A tryptophan in a loop of the target, a Rieske domain-containing protein from unclassified Candidatus Melainabacteria, marked one end of the site addressed by a 119-residue nanobody. Every structure and effect described here came from computer prediction rather than measurement. Residues are numbered sequentially along each chain, not by an antibody numbering scheme.

Target sequence: MISSSIKVCKINELPDGQSKCLRVNDKEVAVFNVKGKYYAIDNTCIHAGAPLNDGHIDEEKCQVICSWHGWGYDLATGKCVTHPRQDVFAGSYPVKILGDEIFIEIK

Starting nanobody sequence: QVKLQESGGGLVQPGGSLRLSCASSVPISSLRNMGWYRQAPGKQRELVAGILSDGGTAYADSVKGRFTISRDDAKNTVFLQMNSLTTEDTAVYYCNARLYVDDILRSYWGQGTQVTVSS

Folding the sequences together gives this model.
Amino acid sequence: MISSSIKVCKINELPDGQSKCLRVNDKEVAVFNVKGKYYAIDNTCIHAGAPLNDGHIDEEKCQVICSWHGWGYDLATGKCVTHPRQDVFAGSYPVKILGDEIFIEIK
Amino acid sequence: QVKLQESGGGLVQPGGSLRLSCASSVPISSLRNMGWYRQAPGKQRELVAGILSDGGTAYADSVKGRFTISRDDAKNTVFLQMNSLTTEDTAVYYCNARLYVDDILRSYWGQGTQVTVSS
Repeated sequence: MISSSIKVCKINELPDGQSKCLRVNDKEVAVFNVKGKYYAIDNTCIHAGAPLNDGHIDEEKCQVICSWHGWGYDLATGKCVTHPRQDVFAGSYPVKILGDEIFIEIK
Repeated sequence: QVKLQESGGGLVQPGGSLRLSCASSVPISSLRNMGWYRQAPGKQRELVAGILSDGGTAYADSVKGRFTISRDDAKNTVFLQMNSLTTEDTAVYYCNARLYVDDILRSYWGQGTQVTVSS
């Protein structure tokens, strides 16, 4: 399976505690900066389709909480931590820094 | 460049109703989603109601059953019908819209309209 590296933005365009959302093919991907580390998960909340990049970032737990219905997602894995089932995940994508630019890898 | 213009705020007694409007400078059918947010003095801005491009809606628990979000695509306008208002609903209400520009999701906010619920 071939991965594509997609440029998100420059590092100075995504400060700590912020996120950006981009469309790649038919995917919406939200990219988060948490204390200088970057995470990428699907932007579409599984519950109702709300944009996760508008959610509350809990930097201590490394999670985002959807602003519409409060579903929480682990940013490193995409796991929905508020769902009673333990096998509910948003897509999760590797993030790479090349120079001063942020990239995500999508297969 | 999406411009959002709210209207319909004002002073109302408890138990009363107001209808907010948010006119968009672009077709609302082209937006990823729209929503109403509010901010009371000393509090953080919070979602009140959201509406997706496909018509799906969501409401904060504090307004569920009292508020209704709707849209009129022909008028490029989103509405918030607010019934059974209480003093806890006093806030500045902001319209929000999200649109992809060059595959990047952008967020746009109106200037806000004051809603005051007081005897």

In the starting model, that tryptophan, W68, lay against L47 of the binder's framework and L52 and A58 of its CDR2. The binder's CDR1 met the target's loop residues G49 and P51 and reached strand residue E28. CDR3 ran along the target strand from C21 to R23 and also contacted E28 and the helical D54. Each design was made from, and compared with, the best so far, called the reference.

The first design carried Y100E in CDR3, and computed binding went down sharply. The binder's tyrosine had rested on the target's C21, L22, R23 and E28 and formed a hydrogen bond with E28. With glutamate, no reliable bound arrangement was predicted. The change removed a broad ring and brought a negative charge near E28, and either could plausibly have disrupted the fit.

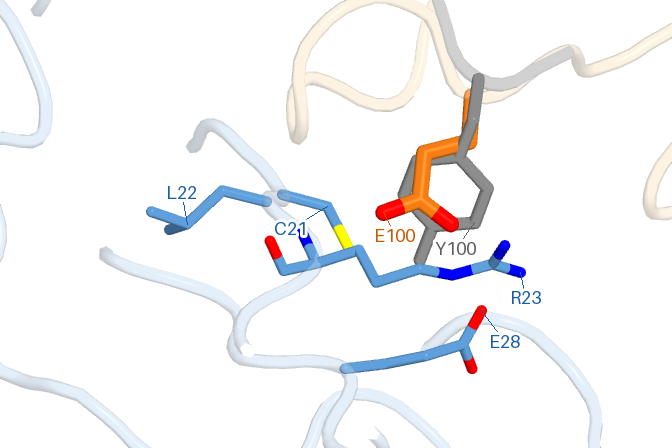
Y100E is overlaid on the reference pose, with the old side chain gray, the new one orange, and the target's C21, L22, R23 and E28 blue. Each close-up shows one of several predicted models, with close polar atoms joined by dashes; the discussion ignores those that don't recur across predictions.

With L52F in CDR2, computed binding fell steeply. The leucine had fitted against the target's G49 and W68, whereas the phenylalanine design could not be placed with confidence. Both side chains are hydrophobic, so size or shape was the likelier difficulty.

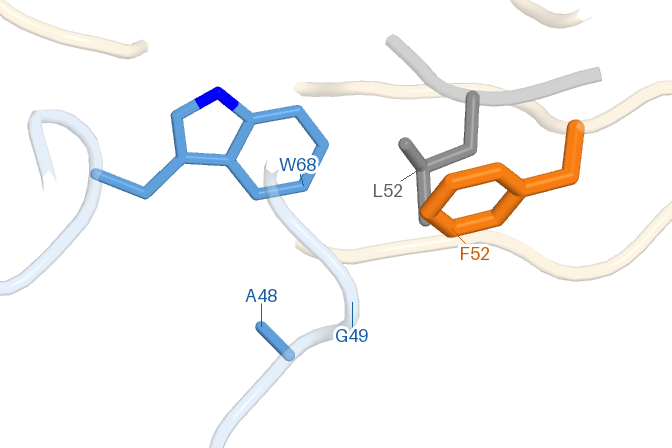
L52F is shown with the target's A48, G49 and W68.

Changing CDR1 by R32S sent computed binding far down. The arginine had formed a salt bridge with the target's E28, donated a hydrogen bond to the backbone of G49 and leaned on P51. No dependable complex emerged with serine, which is uncharged and presumably too short to span these partners.

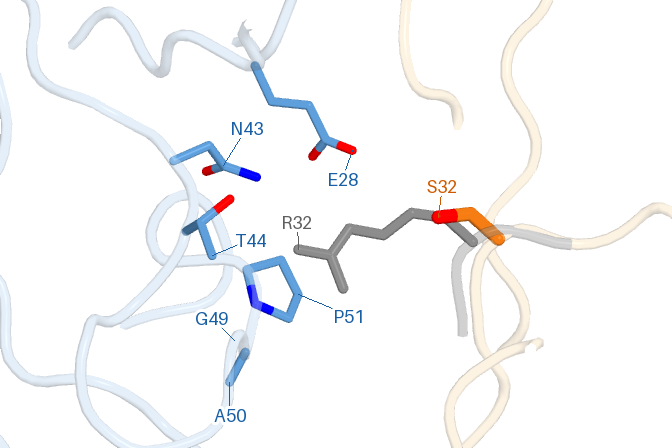
R32S is shown with the target's E28, N43, T44, G49, A50 and P51.

The next design combined A58F/R98K, and computed binding went up. In CDR2, the alanine had touched only the target's W68, but phenylalanine reached H69 as well, a reasonable fit for a ring among aromatic neighbors. In CDR3, lysine kept the arginine's salt bridge with the target's D54, though not its packing there. The wider aromatic contact offered an explanation, but neither change was tested alone. This design became the reference.

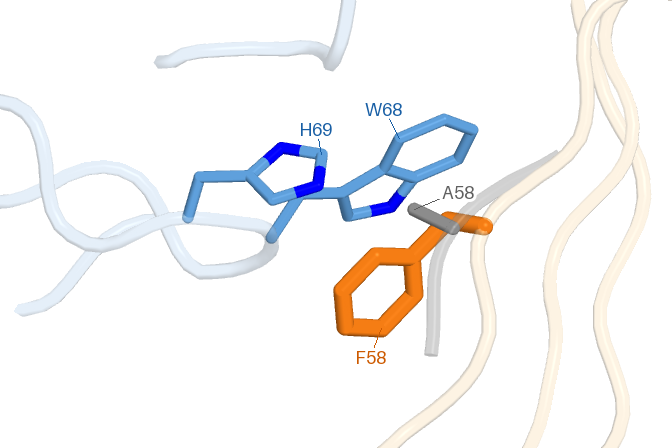
A58F is shown with the target's W68 and H69.

R32H/I104N produced a large drop in computed binding, and the predicted placement became uncertain. Histidine is shorter than arginine and mostly neutral, so it was probably a poor link between the target's E28 and G49. In CDR3, a polar asparagine also replaced an isoleucine that had lain against the target's L22. Either change could have contributed.

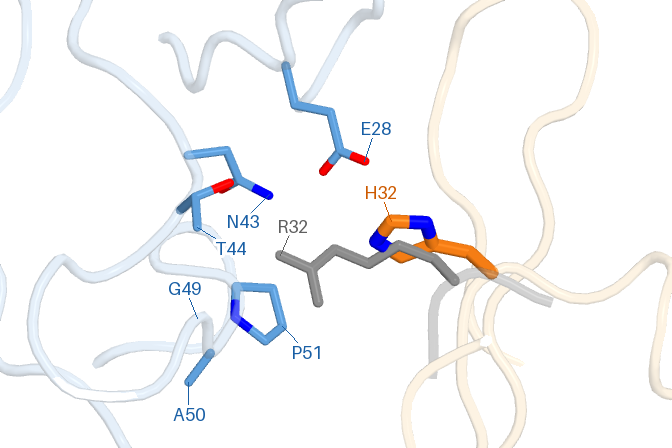
R32H is shown with the target's E28, N43, T44, G49, A50 and P51.

Computed binding rose with Y100F. The phenylalanine covered the same target residues as the tyrosine, C21, L22, R23 and E28, while giving up the hydrogen bond to E28. That bond was thus dispensable in the model, although the contacts did not explain why removing the hydroxyl helped. Together with Y100E, the result suggested that the ring was what mattered. Y100F was carried into the new reference.

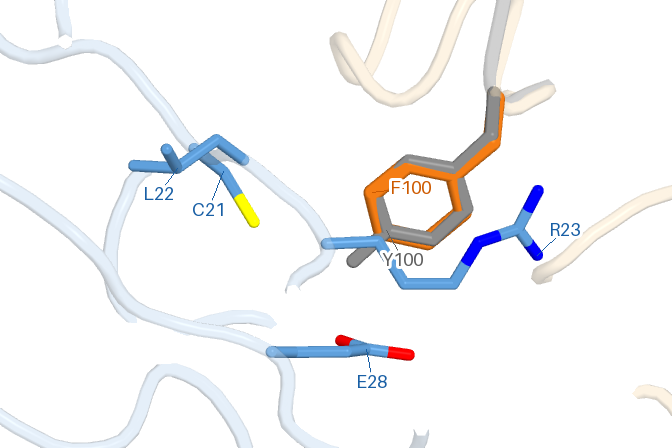
Y100F is shown with the target's C21, L22, R23 and E28.

For D103K in CDR3, computed binding went down by a wide margin. In the reference, the aspartate packed against the target's R23 and formed both a salt bridge and a backbone-to-backbone hydrogen bond with it. Lysine retained only the backbone bond. Replacing an attractive charge pair with two positive charges was the probable cause.

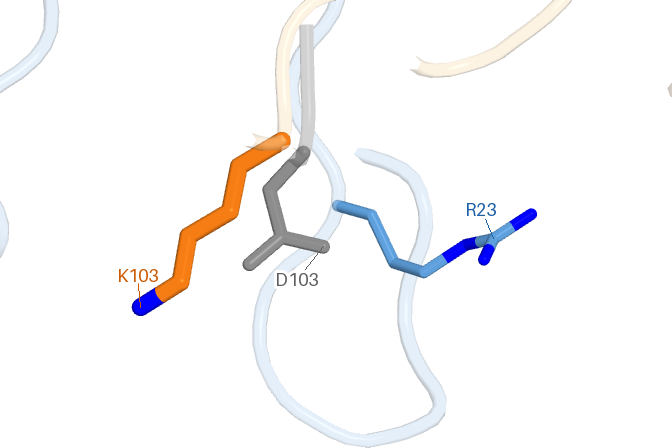
D103K is shown with the target's R23.

The pair R32G/L52F lowered computed binding greatly and left no trustworthy model of the complex. Glycine had no side chain to offer the target's E28, G49 or P51, and phenylalanine again replaced the leucine beside G49 and W68. Since L52F had been damaging alone, the glycine's share could not be judged.

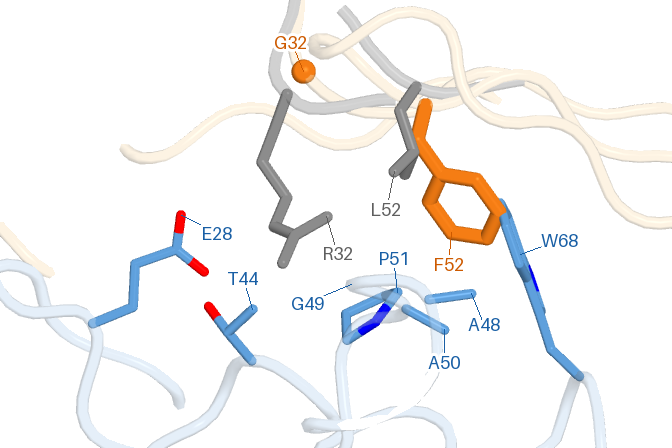
R32G/L52F is overlaid on the reference pose with the target's E28, T44, A48, G49, A50, P51 and W68.

With R32F/I104N, computed binding again went far down, and the binder's position was unresolved. Phenylalanine might pack on the target's P51, but it could supply neither the arginine's salt bridge to E28 nor its hydrogen bond to G49. The accompanying asparagine prevented assigning the loss to binder position 32 alone.

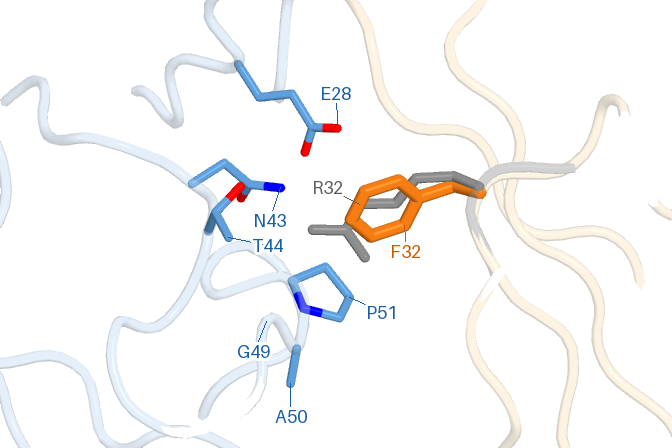
R32F is overlaid on the reference pose with the target's E28, N43, T44, G49, A50 and P51.

Two changes in CDR2, T57S/Y59G, raised computed binding. Binder residue 57 only grazed the target's W68 as either threonine or serine, and residue 59 made no consistent target contact before or after. Nearby, the binder's L47 shifted its packing from W68 to S67. The smaller residues may have let this region settle differently, but their own contacts did not account for the gain. Both were kept in the reference.

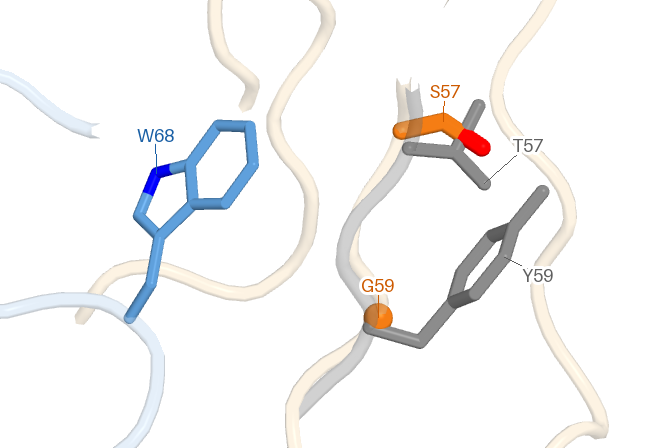
T57S/Y59G is shown with the target's W68.

L52F/F58H brought computed binding down heavily. The binder's F52 added the target's A48 and A50 to the leucine's partners, G49 and W68. H58 still packed on W68 and H69 and gained hydrogen bonds to H69 and the backbone of W68. Elsewhere, the binder's L47 moved from S67 back to W68, and K98 gained packing on P51 and D54. These added contacts did not explain the decline, and with L52F present the histidine's effect remained unknown.

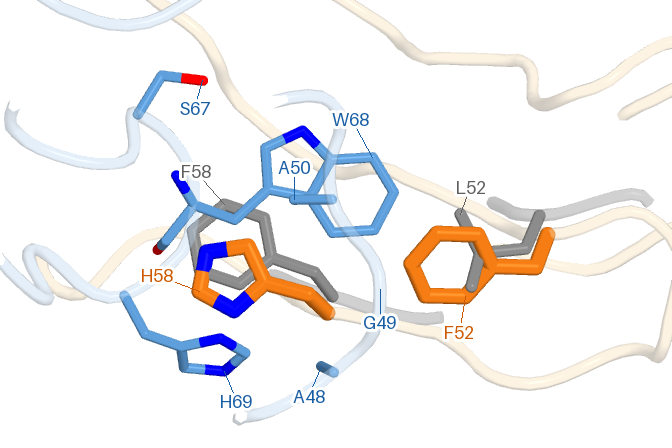
L52F/F58H is shown with the target's A48, G49, A50, S67, W68 and H69.

A steep fall in computed binding followed F58W/F100Q, with no convincing bound arrangement. Tryptophan put a bulkier ring where phenylalanine had met the target's W68 and H69, while glutamine removed the ring covering C21, L22, R23 and E28. The earlier Y100E result made the lost ring a plausible cause, though crowding by the tryptophan could not be excluded.

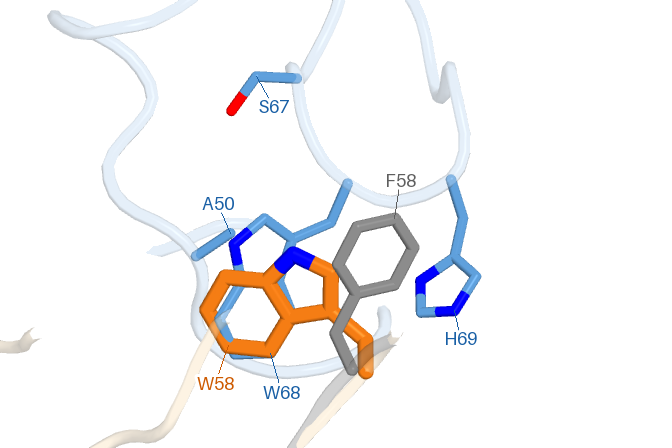
F58W is overlaid on the reference pose with the target's A50, S67, W68 and H69.

When L52F was made alone on the current reference, computed binding dropped sharply. The ring contacted the target's A48 and A50 in addition to G49 and W68. The binder's L47 gained contact with W68 and its K98 with P51, while its N33 lost contact with P51. This rearrangement suggested that the larger side chain could be accommodated only by disturbing the surrounding fit.

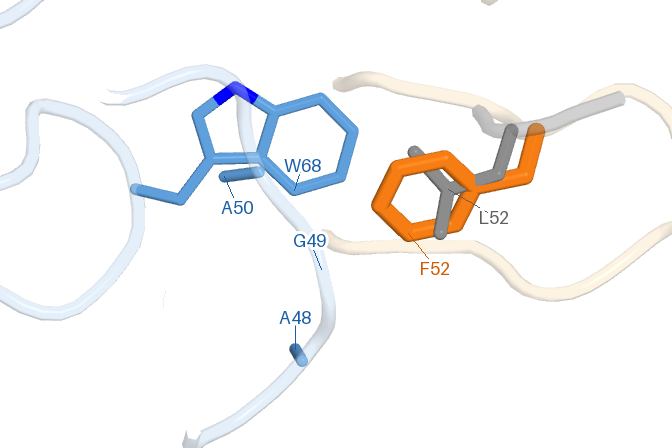
L52F is shown with the target's A48, G49, A50 and W68.

S57G/I104F left computed binding essentially unchanged. Glycine, like serine, only brushed the target's W68. The binder's I104 made just slight contact with C21 and L22 in this reference, whereas phenylalanine packed on the target's V8 and L22. That extra hydrophobic contact brought no net benefit in this pairing, and the reference was retained.

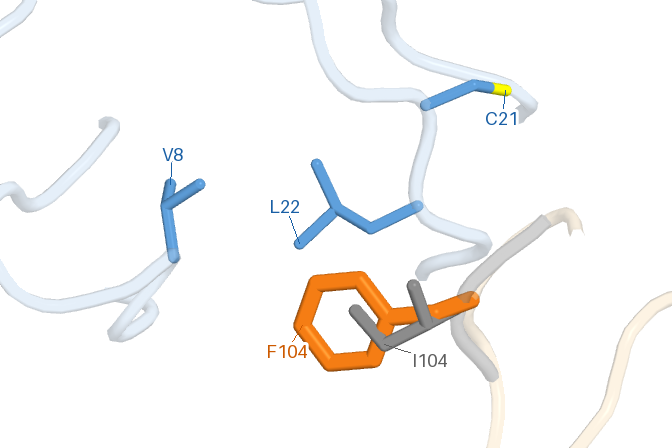
I104F is shown with the target's V8, C21 and L22.

Computed binding went down markedly with L52Y/L105S, and the complex could not be modelled reliably. Tyrosine placed another large ring beside the target's G49 and W68, probably meeting the same difficulty as phenylalanine. In CDR3, L105 had packed on the target's C21 and shared a backbone hydrogen bond with it. Serine could in principle keep that bond but offered little nonpolar surface. The two effects were not separated.

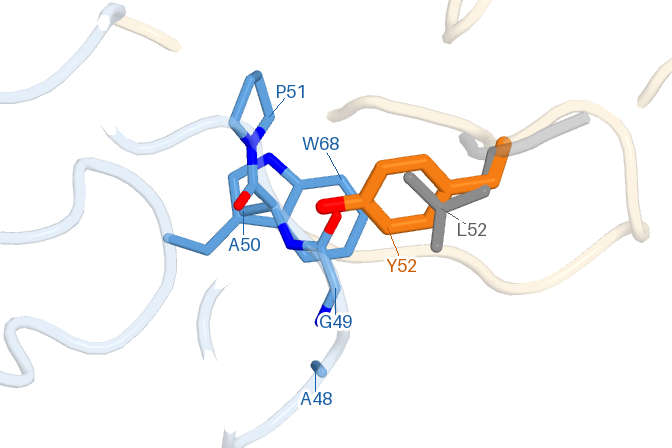
L52Y is overlaid on the reference pose with the target's A48, G49, A50, P51 and W68.

The combination R32L/L52F caused a large decrease in computed binding and gave no credible placement. Leucine could not reproduce the arginine's polar bonds to the target's E28 and G49. However, the phenylalanine beside G49 and W68 had already been enough for a large loss by itself.

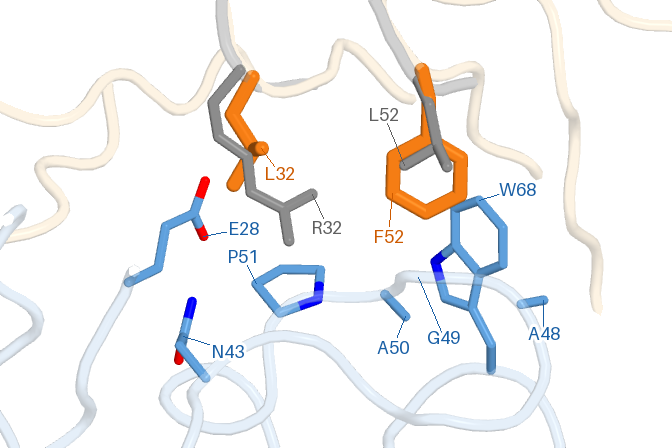
R32L/L52F is overlaid on the reference pose with the target's E28, N43, A48, G49, A50, P51 and W68.

With F58L/I104Y, computed binding went far down. Leucine still touched the target's W68 and H69. Tyrosine, replacing the lightly engaged isoleucine, packed on the target's V8 and L22 and formed a hydrogen bond to the backbone of K7. The contacts gave no clear reason for the loss. Leucine may have matched the aromatic pair less well than a ring did, but the tyrosine could also have been responsible.

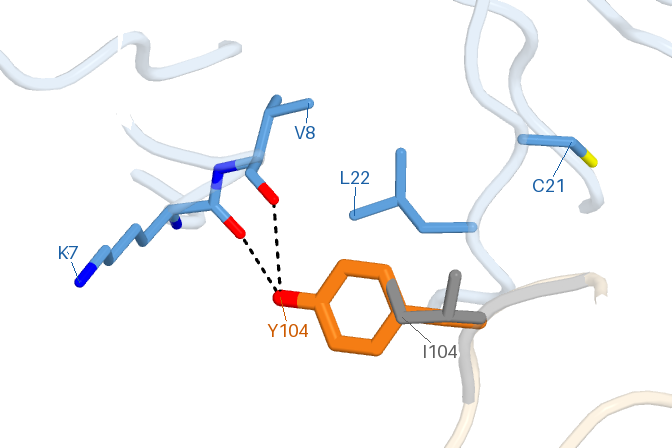
I104Y is shown with the target's K7, V8, C21 and L22.

The best design overall was therefore the reference carrying T57S/A58F/Y59G/R98K/Y100F. Its computed binding was far above that of the starting nanobody, and its interface was predicted with confidence.

Final nanobody sequence: QVKLQESGGGLVQPGGSLRLSCASSVPISSLRNMGWYRQAPGKQRELVAGILSDGGSFGADSVKGRFTISRDDAKNTVFLQMNSLTTEDTAVYYCNAKLFVDDILRSYWGQGTQVTVSS

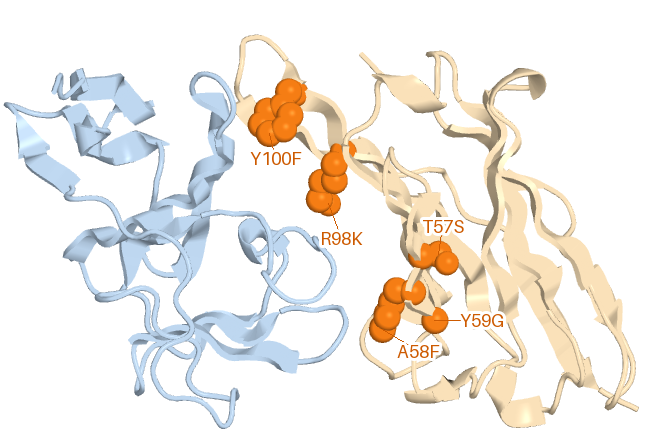
The final complex is shown with the target pale blue, the binder pale orange, and the side chains that differ from the start as orange spheres.

For this target, the predictions favored a binder with arginine at position 32 to bridge the target's E28 and the G49 backbone, and aspartate at 103 to pair with the target's R23. They favored leucine at binder position 52 against G49 and W68, and phenylalanine at 100 over C21, L22, R23 and E28. Phenylalanine at 58 beside W68 and H69, lysine at 98 opposite D54, and small residues at 57 and 59 were also favored, although each was supported only as part of a pair. The backbone hydrogen bonds from the binder's D103 and L105 to the target strand persisted in the best design, as did the packing of N33 on P51.

The predictions argued against aromatic rings at binder position 52, a positive charge at 103, losing the ring at 100, and every replacement tried for R32. Additional contacts alone were a poor guide, since several designs gained them while computed binding stayed level or went down.